A lone tyrosine, set in a strand among leucines, was the landmark of this largely hydrophobic site on an LEA type 2 family protein from a Leptospiraceae bacterium. The binder was a helical miniprotein of 92 residues. All structures and outcomes described here were computed, and none was measured.

Target sequence: MTRRSAQILICLALLGSVSCAIRQARENLRNCEFDLEGLQLLGYSLSAVQLQVNVGIRNPNESEVVLDRMDFKVFAEGDEIGTGQNEGRTEIAPGQRAVVPLRVNATLGALGTALFRSLTAGGAIQLRVEGTAYIETILGELPVPFTIEEEALPKS

Starting binder: SILDLIDELAKNNQPESAYNALNLVILFVAAIGDDDFRDELKKLVDEFEKIDDDDREAFRKFFEKLKKFAEKIWEKHNGKDPKELFDEFFGN

A model of the two together, with the target as the first chain:
């Protein structure tokens, strides 16, 4: 085996290892289980509402998942009610669960419409959170799309 | 307070301000979780939808109705703000 052949094999092994690590990071996030823990009113004004959506994330993987930040949109009853971001880094150990607070800037009209439908139908609100989670890898932040769909019942 | 915001919106007496005031009241009813207010809320929404956009007297009367309704909720719930009532509004 010549020195050049050994150098080529080492380079190919390194490229394969990085690609595998990136794929594993995406798989690890995709394996996570997301649920809606709660919804909190932070503030309101003449036309806007600030909400906190608490999202539970369970990491069933054998390795840590590190969320650097998230950007997202929130939909209620199919209509976009607001957007938000979380810039707080969250480390989720193997087999553990974390609660991530998501701050949402919503319009009063969009939220009011969704709330009225729930109040008059006597049922849960169909909530959907769509966005991008940025997970930490050895090569930096990896953007991974996510969607959370849950029904939320008003407290009685 | 939510009552102060309704008063501020009433100063303009415009359809958009009335819509915003109505949505504040919807938020309040949602936050209290008290079924007693749902039927009156439905009537207020129905009334709002029927107001002609250029009927300023109808909007003025509508603001008065919204304010009285919000005061009724406020008094029944010991003056608590929606933020204090909305905590964990959607529990799983």
């Amino acid at each position: 085996m010549t020195r050049r052949s050994a150098q080529i094999l080492i380079c190919l092994a390194l490229l394969g290892s990085v690609s595998c690590a990136i794929r594993q990071a995406r798989e690890n996030l995709r394996n996570c289980e997301f649920d809606l823990e709660g919804l909190q009113l932070l503030g309101y004004s003449l036309s806007a509402v600030q909400l906190q959506v608490n999202v539970g994330i369970r990491n069933p993987n054998e390795s840590e998942v590190v969320l650097d930040r998230m950007d997202f949109k929130v939909f209620a009853e199919g209509d976009e009610i607001g957007t938000g971001q979380n810039e707080g880094r969250t480390e989720i150990a193997p087999g553990q669960r974390a609660v991530v607070p998501l701050r949402v800037n919503a319009t009063l009209g969009a939220l009011g419409t969704a709330l009225f439908r729930s109040l008059t139908a006597g049922g849960a609100i169909q909530l959907r959170v769509e966005g991008t989670a940025y997970i930490e890898t050895i090569l930096g932040e990896l953007p991974v799309p996510f969607t959370i769909e849950e029904e939320a019942l008003p407290k009685s | 307070s939510i009552l102060d915001l309704i008063d501020e919106l009433a100063k303009n007496n415009q359809p958009e301000s009335a819509y915003n005031a109505l949505n504040l009241v919807i938020l309040f009813v949602a936050a209290i979780g008290d079924d007693d207010f749902r039927d009156e809320l439905k009537k207020l929404v129905d009334e709002f939808e029927k107001i002609d956009d250029d009927d300023r007297e109808a909007f003025r009367k509508f603001f008065e109705k919204l304010k009285k309704f919000a005061e009724k909720i406020w008094e029944k719930h010991n003056g608590k703000d929606p933020k204090e009532l909305f905590d964990e509004f959607f529990g799983n």

That tyrosine, target Y44, was surrounded by binder I2, L5, L24, L27, D81 and P82. Binder helices 2 and 3 covered the target's helical stretch from L108 to T120, while helix 5 lay along the strand bearing target L39 and L41 and reached the target's C-terminal tail. Each variant was compared with the parent sequence, meaning the best design up to that point.

I26A was predicted to be worse than the parent sequence. From helix 2, the isoleucine had covered target G112, L115 and F116, whereas alanine reached only F116. Binder R38 also lost its hydrogen bond to the backbone of target L119. A glycine leaves a hollow on a helix surface, and the larger side chain probably served to fill it.

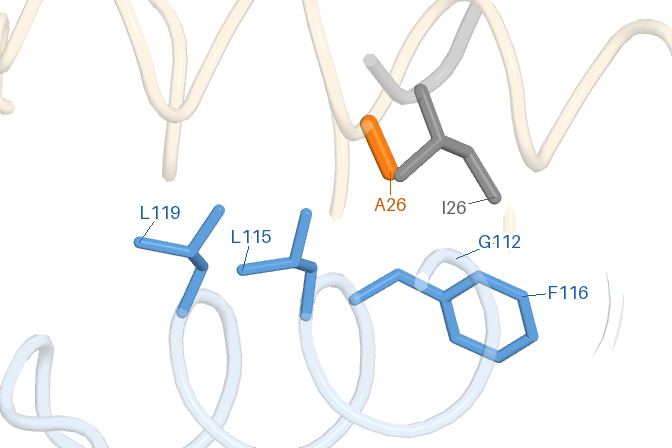
I26A, with the old side chain in gray, the new one in orange, and target G112, L115, F116 and L119 in blue. The close-ups each come from a single predicted structure, whose polar contacts are dashed; the discussion ignores those that don't recur across predictions.

For K42A, the computed verdict was inconsequential. This helix 3 position gave up target T120 but still touched target F116, suggesting that the lysine's length and charge added little.

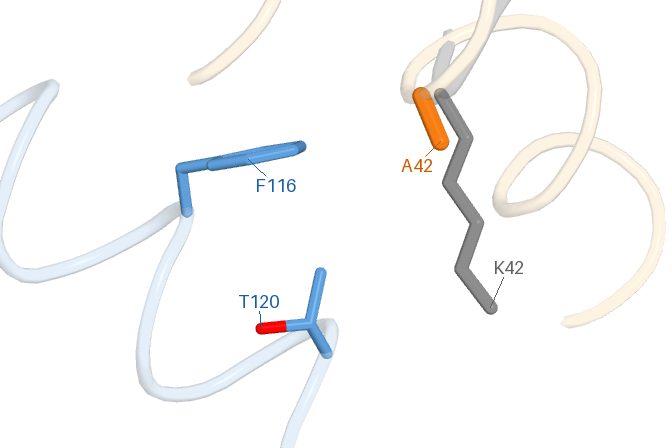
K42A beside target F116 and T120.

In silico, the N23L variant's affinity declined relative to the parent sequence. Leucine met target L108 and G112 from helix 2 just as asparagine had, but binder L5, E8 and Y19 lost touch with target S45, L46 and G109, respectively. The bulkier, nonpolar side chain may have nudged its neighbors out of place.

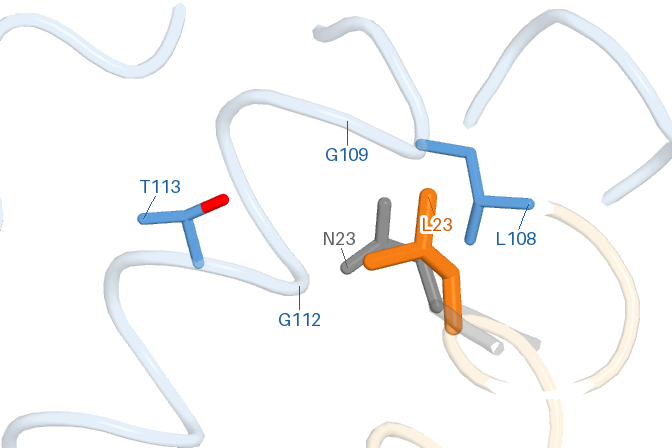
N23L near target L108, G109, G112 and T113.

L9Q was modelled as equivalent to the parent sequence. The helix 1 glutamine still lay against target L46, although binder L5 and E8 slipped off that residue. A new backbone hydrogen bond between binder F90 and target L39 may have compensated.

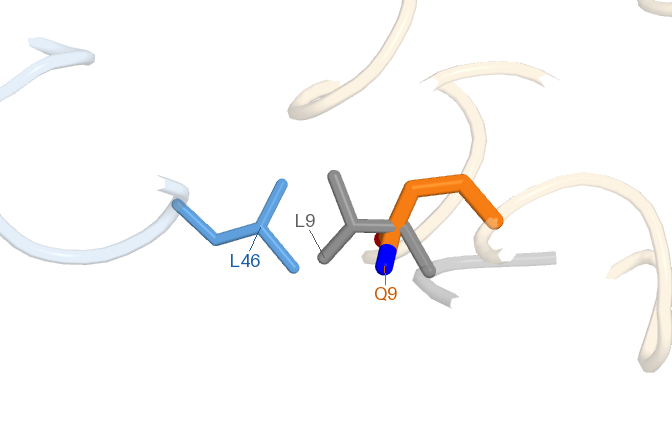
L9Q beside target L46.

Y19F with D87N was judged neutral in the prediction. In helix 2, either ring rested on target G109. In helix 5, the aspartate had only grazed target L39 and Q40, while asparagine settled against Q40 and hydrogen-bonded to the backbone of target L41. Such a bond replaces one to water, which may explain the lack of gain.

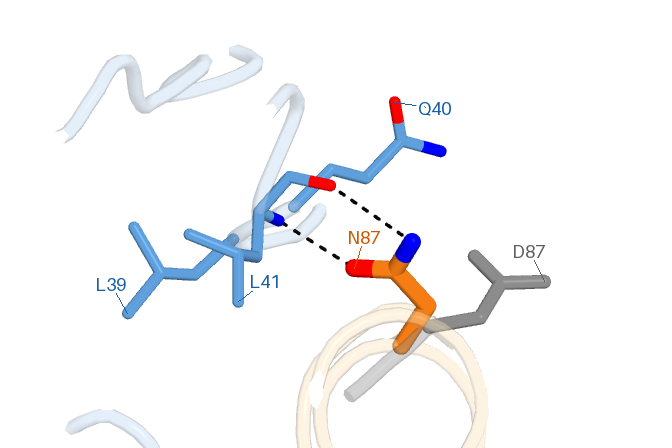
D87N alongside target L39, Q40 and L41.

With K83I and F86W together, computed affinity improved over the parent sequence. Both positions lay in helix 5. The lysine had run along target L41, L42 and G43, whereas isoleucine sat against L41 and Y44. Tryptophan kept the phenylalanine's contacts with target L39 and L41, added Q40 and L115, and hydrogen-bonded to the L39 backbone, although binder F90 lost its contact with that leucine.

An indole offers both a broad nonpolar face and an NH donor, a plausible match for a hydrophobic strand with an available carbonyl. Neither mutation was tried alone, so the credit belonged to the pair, and both were carried forward.

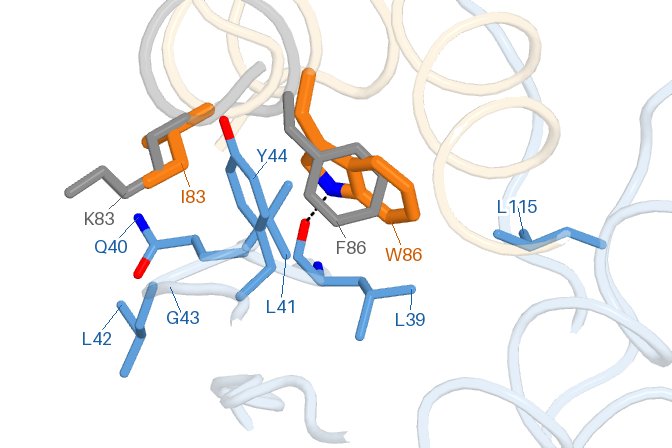
K83I and F86W with the target strand from L39 to Y44 and target L115.

D52P, set against this new parent sequence, was predicted to be equivalent. Neither residue made lasting contact with the target from this loop, and a new contact between binder I83 and target L42 made no evident difference.

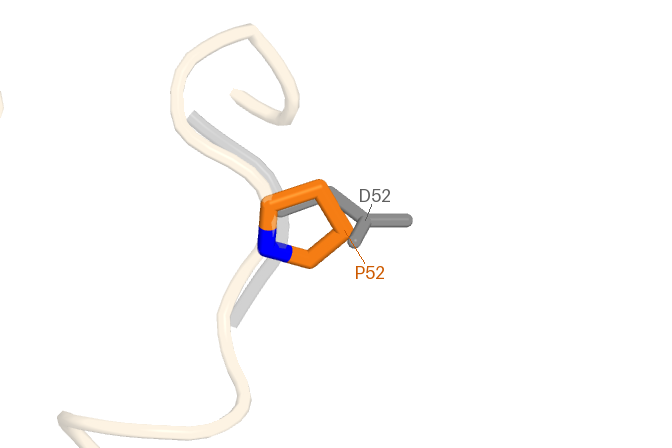
D52P, with no target residue close enough to be drawn.

For L27F, the computed verdict was strongly detrimental. The ring touched target L41 and Y44 from helix 2, as leucine had, and the backbone of binder I2 even gained a hydrogen bond to Y44. The contacts did not explain the drop, though a rigid ring may have fitted poorly in a space suited to leucine.

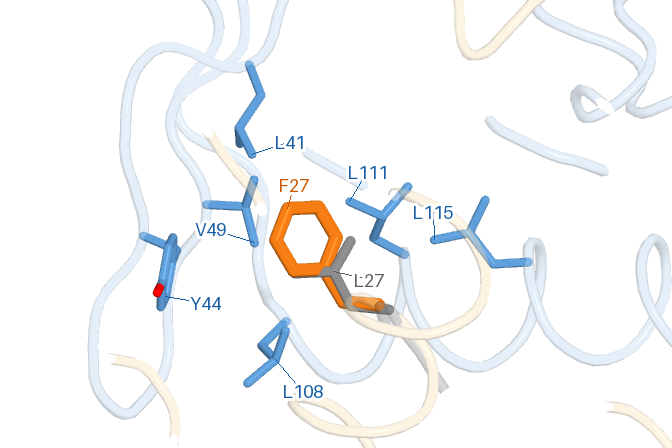
L27F among target L41, Y44, V49, L108, L111 and L115.

In silico, the A30L variant's affinity fell far below that of the parent sequence. Alanine had nestled against target L115, but leucine met target S118 instead. Along helix 2, binder N23 and I26 lost target G112 and binder L27 lost target Y44, while other contacts formed. The likely reading was that a larger side chain forced the whole helix to shift.

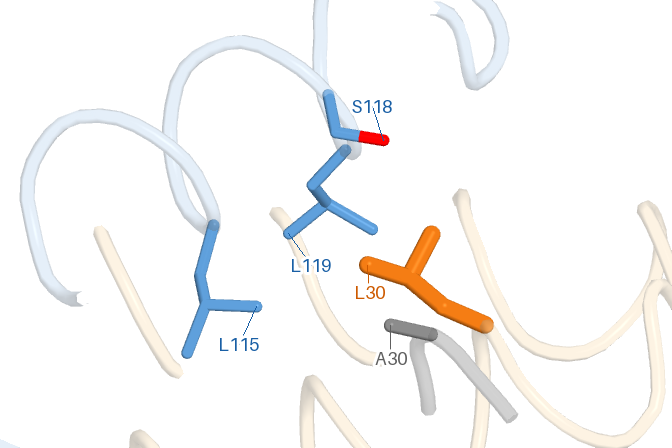
A30L near target L115, S118 and L119.

F89R was predicted to be better than the parent sequence and was carried forward. Like phenylalanine, the helix 5 arginine lay against target P154 and shared a backbone hydrogen bond with target K155. The gains came nearby: binder W86 reached target I125, binder F90 reached target P154, and the backbone of binder G91 bonded to K155. Farther off, binder R38 no longer leaned on target L119. No salt bridge appeared, so the benefit may have come from better seating of the binder's C-terminal end.

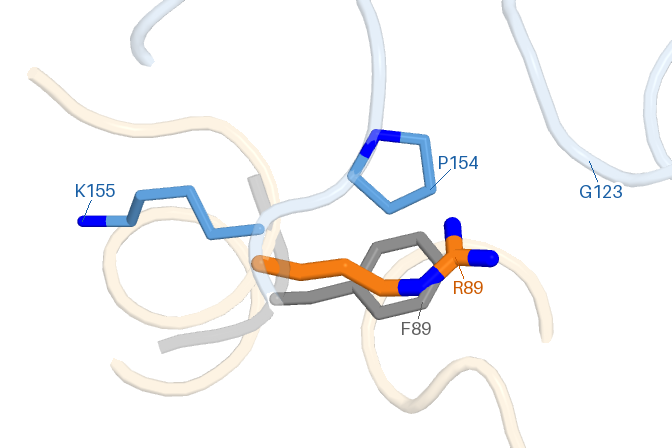
F89R with target G123, P154 and K155.

N23S was judged inconsequential in the prediction. Serine kept target L108 and lost G112, while binder N20 picked up L108 and binder Y19 bonded to the backbone of target G109. A small polar residue seemed acceptable where leucine had not been.

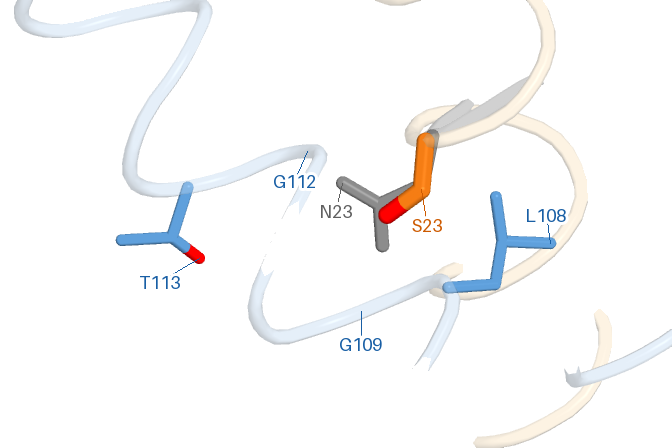
N23S near target L108, G109, G112 and T113.

With Y19F and N23S combined, modelled affinity was on par with the parent sequence. Serine again gave up target G112, and binder L27 gained target L115. Phenylalanine stayed on target G109 without a hydroxyl to donate, so the hydrogen bond seen with N23S alone appeared dispensable.

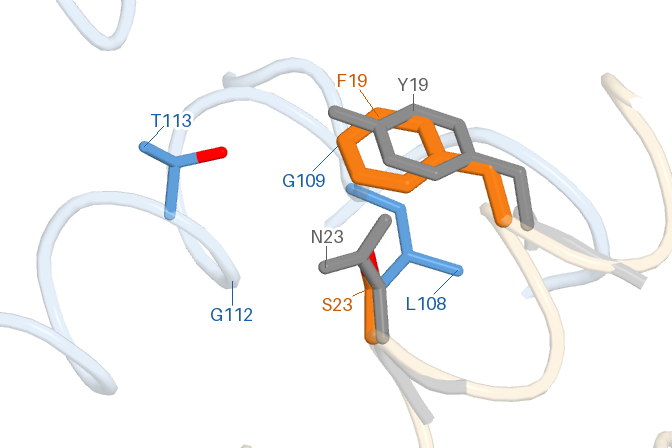
Y19F and N23S facing target L108, G109, G112 and T113.

Y19F alone was computed to be equivalent to the parent sequence. The ring still covered target G109, which supported the view that the hydroxyl contributed little.

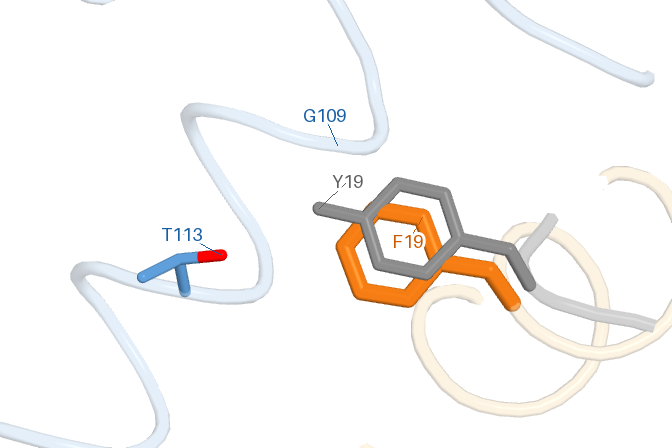
Y19F beside target G109 and T113.

For L5N with K42E, the predicted verdict was neutral. In helix 1, asparagine kept target L46 but lost Y44 and S45, while the glutamate kept target F116 but lost T120. Binder N92 formed new hydrogen bonds to target E37, possibly offsetting those losses.

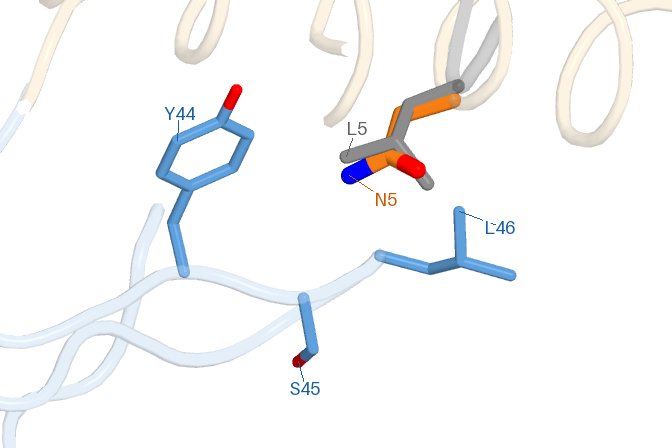
L5N alongside target Y44, S45 and L46.

In silico, the affinity of the variant carrying L5I and F90H matched that of the parent sequence. Isoleucine preserved the contacts with target Y44, S45 and L46. In helix 5, phenylalanine had spanned target I125, A152, L153 and P154, whereas histidine held only P154. The contacts did not explain why this cost so little, but the patch may have been forgiving.

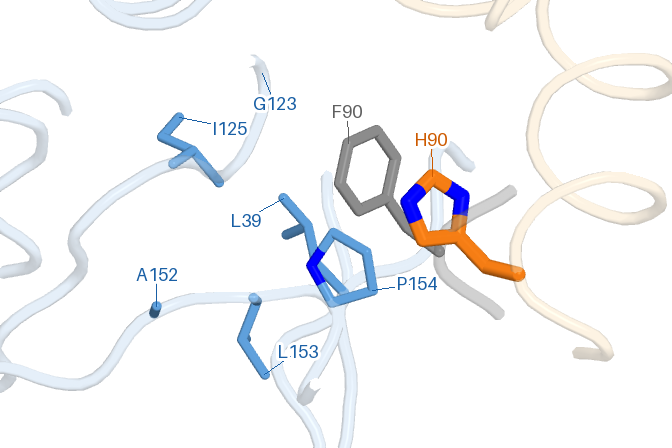
F90H among target I125, A152, L153 and P154.

I2L with N23G was predicted to be far worse than the parent sequence. Position 2, in helix 1, came away from target Y44, as did binder L27, and glycine scarcely reached target L108 and G112. Either the uncovering of the tyrosine or a flexible glycine within helix 2 could have been responsible, since neither mutation was tried separately.

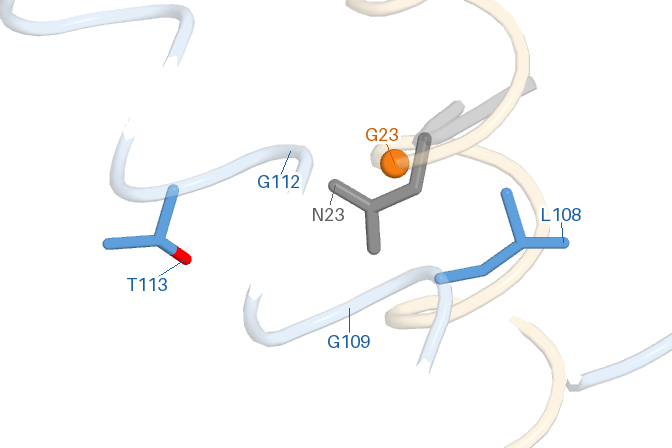
N23G near target L108, G109, G112 and T113.

For L27F with F90Y, the computed verdict was strongly detrimental. Binder F27 kept target L41 and Y44 and added L115. Binder Y90 lost target A152 but gained hydrogen bonds to the backbones of target L39 and G123. Elsewhere, binder N20 lost its bond to the target L46 backbone, and binder D81 no longer pressed against target Y44. Because L27F had done similar harm alone, it was the likelier cause.

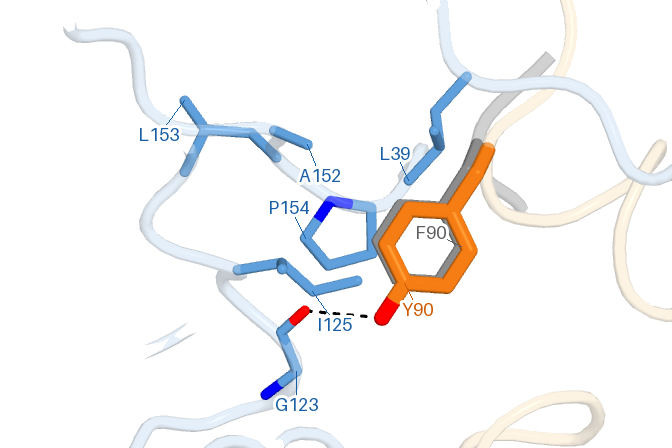
F90Y among target L39, G123, I125, A152, L153 and P154.

The best design overall carried K83I, F86W and F89R. It was predicted to be far better than the starting binder, and its interface was modelled with confidence.

Final binder: SILDLIDELAKNNQPESAYNALNLVILFVAAIGDDDFRDELKKLVDEFEKIDDDDREAFRKFFEKLKKFAEKIWEKHNGKDPIELWDERFGN

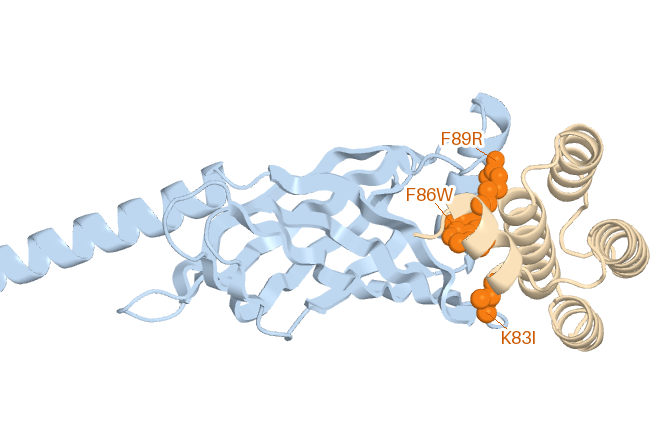
The final complex, with the target in pale blue, the binder in pale orange, and the side chains changed by K83I, F86W and F89R as orange spheres.

Taken together, the predictions favored a closely fitted hydrophobic center on binder helix 2: isoleucine at 26 over target G112, L115 and F116, leucine at 27 against target L41 and Y44, and a small alanine at 30 beside target L115. Binder position 23 suited a compact polar residue, asparagine or serine. On helix 5 they favored I83 paired with W86, combining nonpolar packing with a hydrogen bond to the target strand, and R89 beside the target's tail. Target Y44 stayed enclosed, with binder D81 supplying a hydrogen bond.

Binder positions 5, 9, 19, 42, 52, 87 and 90 each tolerated a substitution without predicted gain. The changes to avoid were shrinking I26, placing a ring at 27, enlarging A30, putting leucine at 23, and combining I2L with N23G. At the center of this site, the predictions favored side chains of fitting size and shape over added hydrophobic bulk.